Tuning a nanobody against a DED domain-containing protein

The target is a DED domain-containing protein from the rotifer Adineta ricciae, and the sequence used here may be just one domain of it.

Target sequence: MDPHDLRAAILKIQDHLSDNDRKRLHFFLGRDVPRRIRHDPTLVGTINLIESFLDQDKINEQDVSLLTNAFEKVQCIDAMRILREHMKQVQKNGHT

Starting binder, a 112-residue nanobody: EVQLVESGGGLVQAGGSLRLSCVASGITVSDNRLAWYRQPPGNERDWVATILDDDPFYADSVKGRFTVSRDNAKNTLYLQMNSLEPEDTATYYCWDNDNGIWGQGTLVTVSS

The site is mostly helical. It combines the target's aromatic F27, F28 and H39 with its positively charged K23, R24, R31, R35 and R38. Residues are numbered sequentially along each chain, without an antibody numbering scheme.

Every structure and binding outcome here is computed rather than measured. Each variant is made from, and compared with, the best design so far, called the template.

Variant 1. If we swap D to K at position 55, does the binder hold the target any differently? Result: Yes, its predicted hold is far weaker. In the template, D55 in CDR2 forms a salt bridge with target K23. Lysine puts a positive charge opposite another, which probably explains why the variant has no reliable binding position.

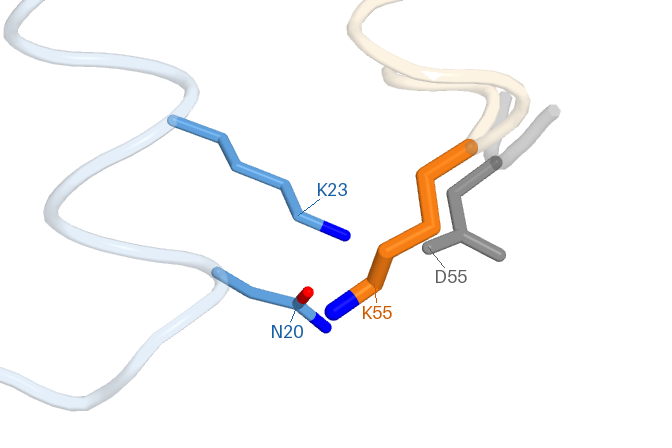
D to K at position 55, overlaid on the template's pose near target N20 and K23, with the old side chain gray, the new one orange and target residues blue. Throughout, dashed lines are the polar contacts of just the one model drawn; a bond that most other predictions lack is treated as absent in the text.

Variant 2. Does L to V at position 52 make binding tighter or looser? Result: Tighter, the prediction says, and this becomes the template. The CDR2 leucine rests against target K23, R24 and F27, while valine touches only K23. Elsewhere, binder D98 gains packing against target H39, and binder R33 loses both a hydrogen bond to target H26's backbone and its closeness to target R38. A smaller side chain may let the interface settle more comfortably.

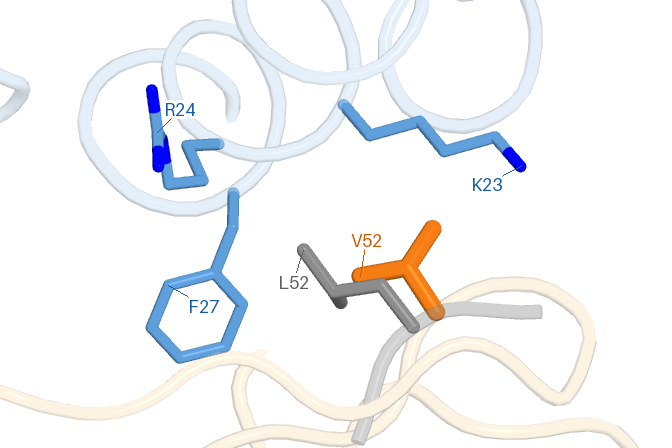
L to V at position 52, with target K23, R24 and F27.

Variant 3. Does R to I at position 33 improve binding? Result: Yes, predicted binding goes up, and the mutation is kept. Like arginine, isoleucine at this CDR1 position lies against target F27 and H39, and binder Y37 and W95 now join in around F27. An uncharged, hydrophobic residue plausibly suits an aromatic patch bordered by arginines.

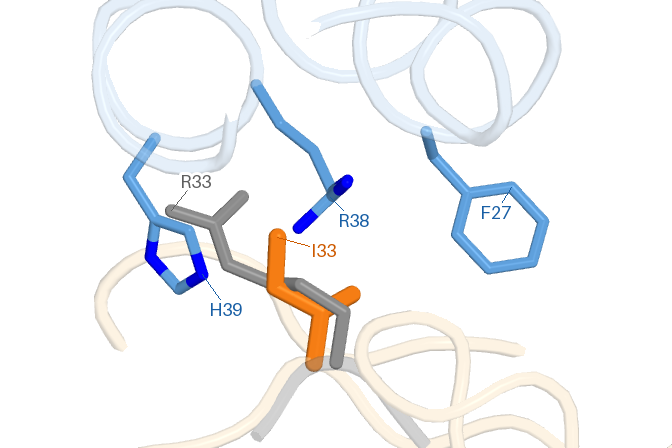
R to I at position 33, with target F27, R38 and H39.

Variant 4. Does F to W at position 57 leave binding unchanged? Result: No, computed binding drops sharply. Phenylalanine in CDR2 nestles against target N20, K23 and R24. Tryptophan keeps R24 and reaches F27 but gives up N20 and K23, suggesting that the larger ring cannot occupy the same spot.

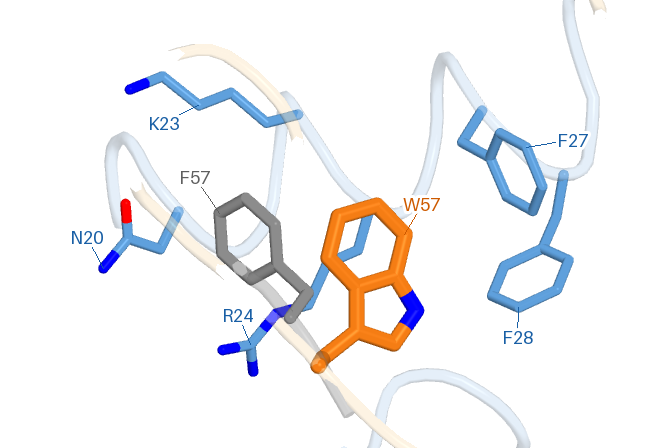
F to W at position 57, with target N20, K23, R24, F27 and F28.

Variant 5. If we change D to Y at position 98, does the binder's grip change? Result: Yes, it is predicted to be much weaker. D98 in CDR3 makes salt bridges with target R35 and R38, a hydrogen bond to H39 and a backbone hydrogen bond to R31. Bulky, neutral tyrosine cannot supply those salt bridges, and no convincing complex emerges.

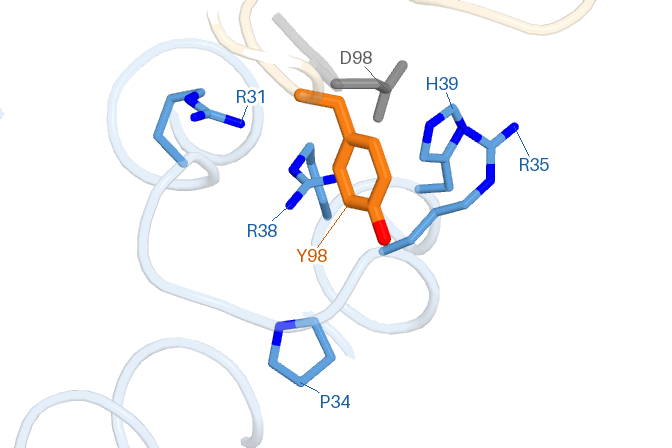
D to Y at position 98, overlaid on the template's pose near target R31, R35, R38 and H39.

Variant 6. With D to S at position 31, does the nanobody bind more tightly or more loosely? Result: Far more loosely, as modelled. Both CDR1 residues make the same backbone hydrogen bond to target R35, so the contacts do not explain the drop. Losing a negative charge near a positive surface is one possible cause.

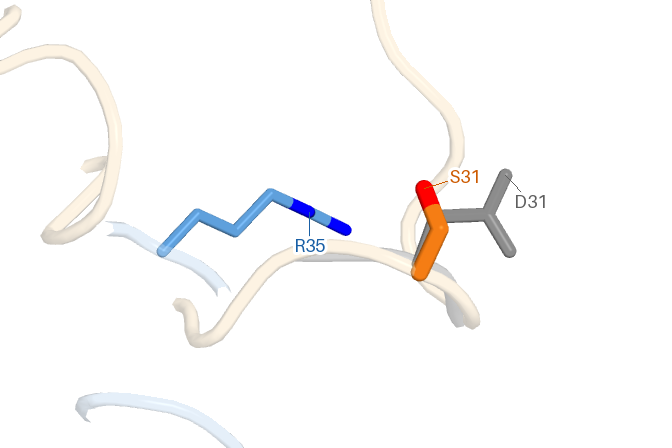
D to S at position 31, with target R35.

Variant 7. Does D to N at position 98 help the binder? Result: No, it is expected to bind far worse, and its placement becomes uncertain. Asparagine has roughly aspartate's shape and can still form hydrogen bonds, but offers no charge to target R35 and R38. Together with the tyrosine variant, this points to charge as the key property here.

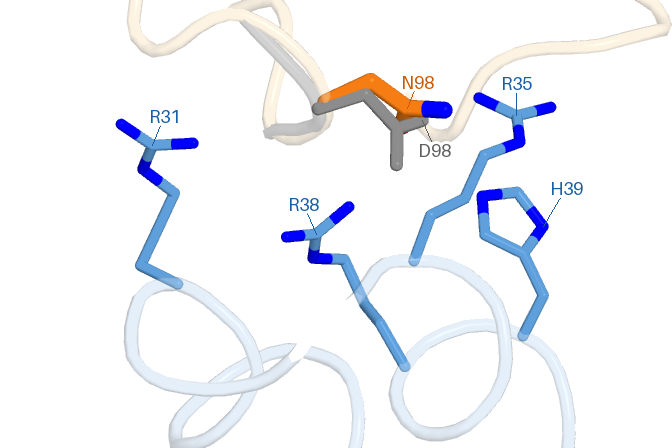
D to N at position 98, overlaid on the template's pose near target R31, R35, R38 and H39.

Variant 8. Is binding the same after F to H at position 57? Result: No, predicted binding falls steeply, with no dependable structure for the complex. Histidine is smaller and more polar, and probably cannot match the fit of phenylalanine against target N20, K23 and R24.

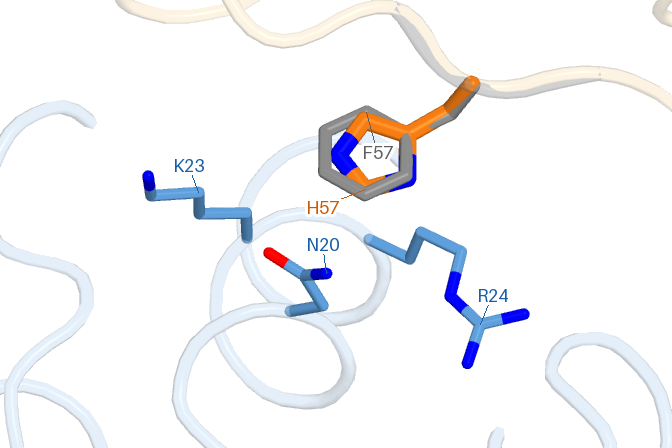
F to H at position 57, overlaid on the template's pose near target N20, K23 and R24.

Variant 9. If we swap D to N at position 53, does the binder hold on differently? Result: Yes, its computed hold is far weaker, and it cannot be placed with confidence. D53 in CDR2 only grazes target K23 and P41, so direct contacts explain little. Its charge may attract the target from a distance, or aspartate may help shape the loop.

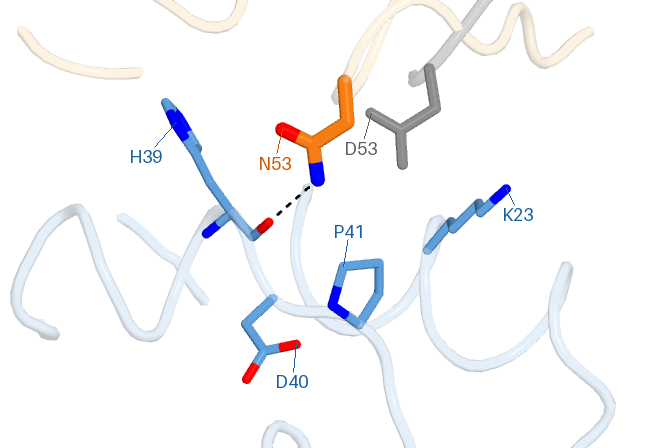
D to N at position 53, with target K23, H39, D40 and P41.

Variant 10. Does N to E at position 99 tighten or loosen binding? Result: Predicted binding tightens, giving a new template. Both CDR3 residues merely brush target R31, so no new contact accounts for the gain. Longer-range attraction to the target's arginines is a reasonable guess.

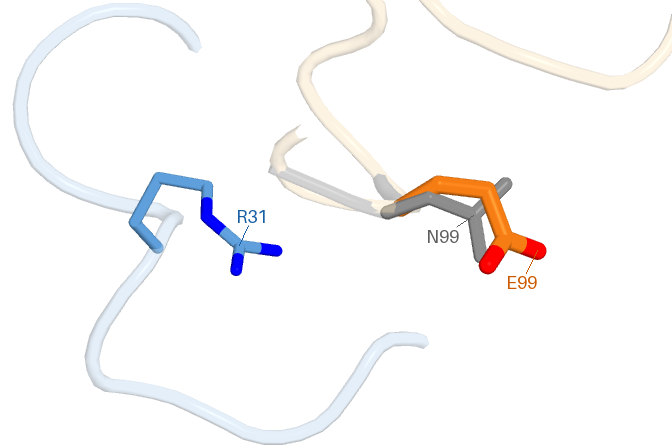
N to E at position 99, with target R31.

Variant 11. Does V to S at position 52 make a better binder? Result: No, modelled binding stays about the same, and valine remains. Serine loses valine's contact with target K23 and finds no lasting partner. Meanwhile, binder I33 and D55 gain packing against target R38 and K23 respectively, and binder F57 trades target N20 for F27. These adjustments may offset the loss.

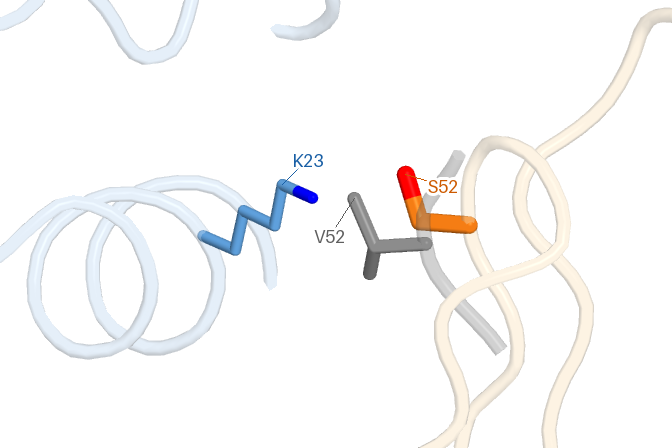
V to S at position 52, with target K23.

Variant 12. Does E to D at position 99 leave binding unchanged? Result: Yes, it is predicted to be about the same, so the template keeps glutamate. Either acid makes only glancing contact with target R31, consistent with charge mattering more than reach.

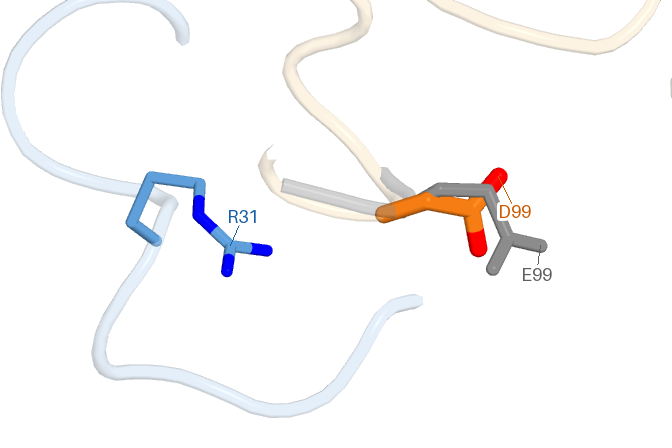
E to D at position 99, with target R31.

Variant 13. If we change F to Y at position 57, is the hold any different? Result: Yes, the modelled hold is much weaker, and no trustworthy binding arrangement appears. Tyrosine adds only a hydroxyl to the ring that sits against target N20, K23 and R24. Taken with tryptophan and histidine, this suggests a spot sensitive to both size and polarity.

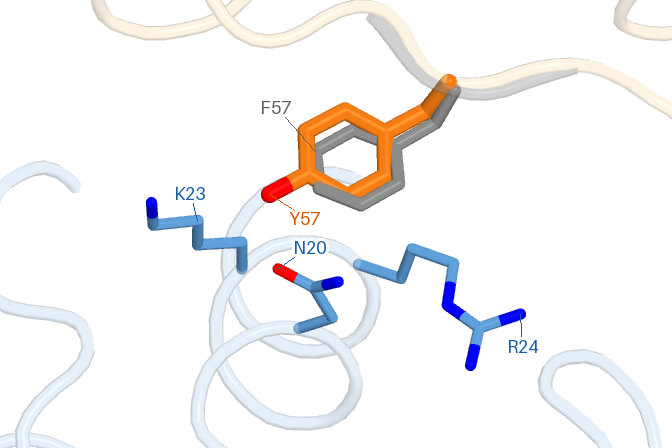
F to Y at position 57, overlaid on the template's pose near target N20, K23 and R24.

Variant 14. Is binding tighter or looser with G to R at position 100? Result: Far looser, by prediction. The CDR3 glycine hardly meets target R31, whereas arginine brings a like charge close to it. Binder N97 and D98 lose their backbone hydrogen bonds to R31, and N97 loses its packing there too. Repulsion is the likely cause.

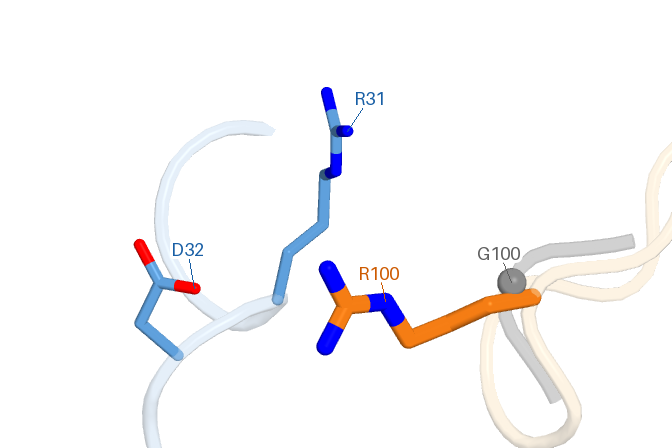
G to R at position 100, with target R31 and D32.

Variant 15. Do N to D at position 32 and N to D at position 97 together improve binding? Result: No, computed binding is far worse. In CDR1, position 32 loses its hydrogen bond to target R35. In CDR3, position 97 exchanges packing and hydrogen bonds with target F27 and R31 for a salt bridge to R38 and hydrogen bonds to R38 and H39. The whole binder shifts: its D55 switches from target K23 to R24, its F57 leaves target N20 and gains F28, and its D31 releases target R35. Extra negative charge can apparently favor a poorer arrangement, though neither mutation can be blamed alone.

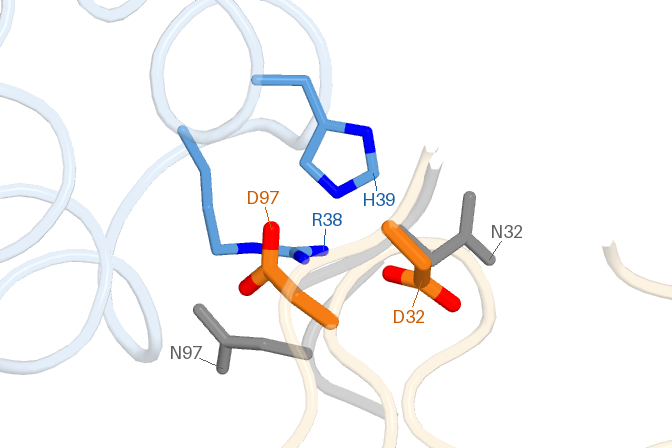
N to D at positions 32 and 97, with the template overlaid on the variant's pose near target R38 and H39.

Variant 16. Do I to Y at position 33 and T to F at position 50 leave binding unchanged? Result: No, predicted binding rises, and both are kept. Tyrosine retains isoleucine's contacts with target F27 and H39 and adds R38. In CDR2, threonine touches only target F27, while phenylalanine spans R24, F27 and F28. Binder V52 gains contact with F27 as binder W47 and W95 lose it. The rings probably cover the patch more fully, but their separate contributions are unknown.

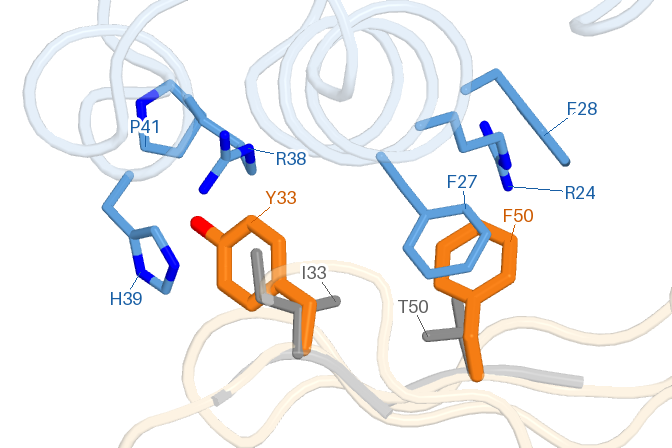
I to Y at position 33 and T to F at position 50, with target R24, F27, F28, R38 and H39.

The best design overall is variant 16, which has a confidently modelled interface and is predicted to bind far better than the start. It carries R to Y at position 33, T to F at position 50, L to V at position 52 and N to E at position 99.

Final sequence: EVQLVESGGGLVQAGGSLRLSCVASGITVSDNYLAWYRQPPGNERDWVAFIVDDDPFYADSVKGRFTVSRDNAKNTLYLQMNSLEPEDTATYYCWDNDEGIWGQGTLVTVSS

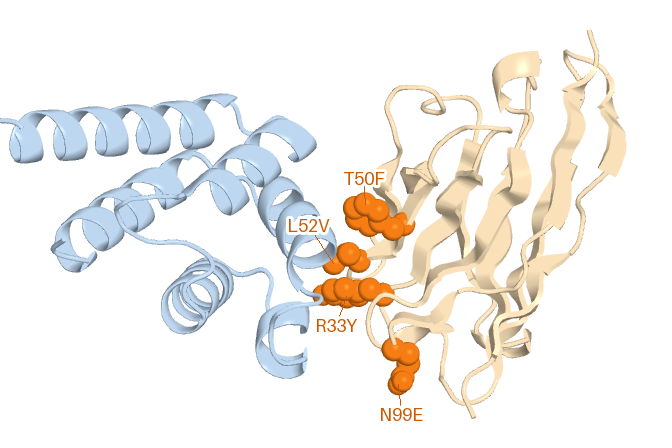
The final complex, with the target pale blue, the binder pale orange and side chains that differ from the start as orange spheres.

So what does this target want? The predictions favor a hydrophobic, aromatic center, with binder Y33, A35 and F50 against target F27, and binder W47 and F50 against target F28. Position 57 does best with phenylalanine, and position 52 with something smaller than leucine.

Around that center, they favor well-placed acids: binder D55 facing target K23, binder D98 bridging target R35 and R38, aspartates at binder positions 31 and 53, and either acid at 99. Binder N32 and N97 add neutral hydrogen bonds. The predictions argue against turning both of those into aspartate, neutralizing the existing acids tested, substituting other rings at 57, or placing positive charge at 33, 55 or 100.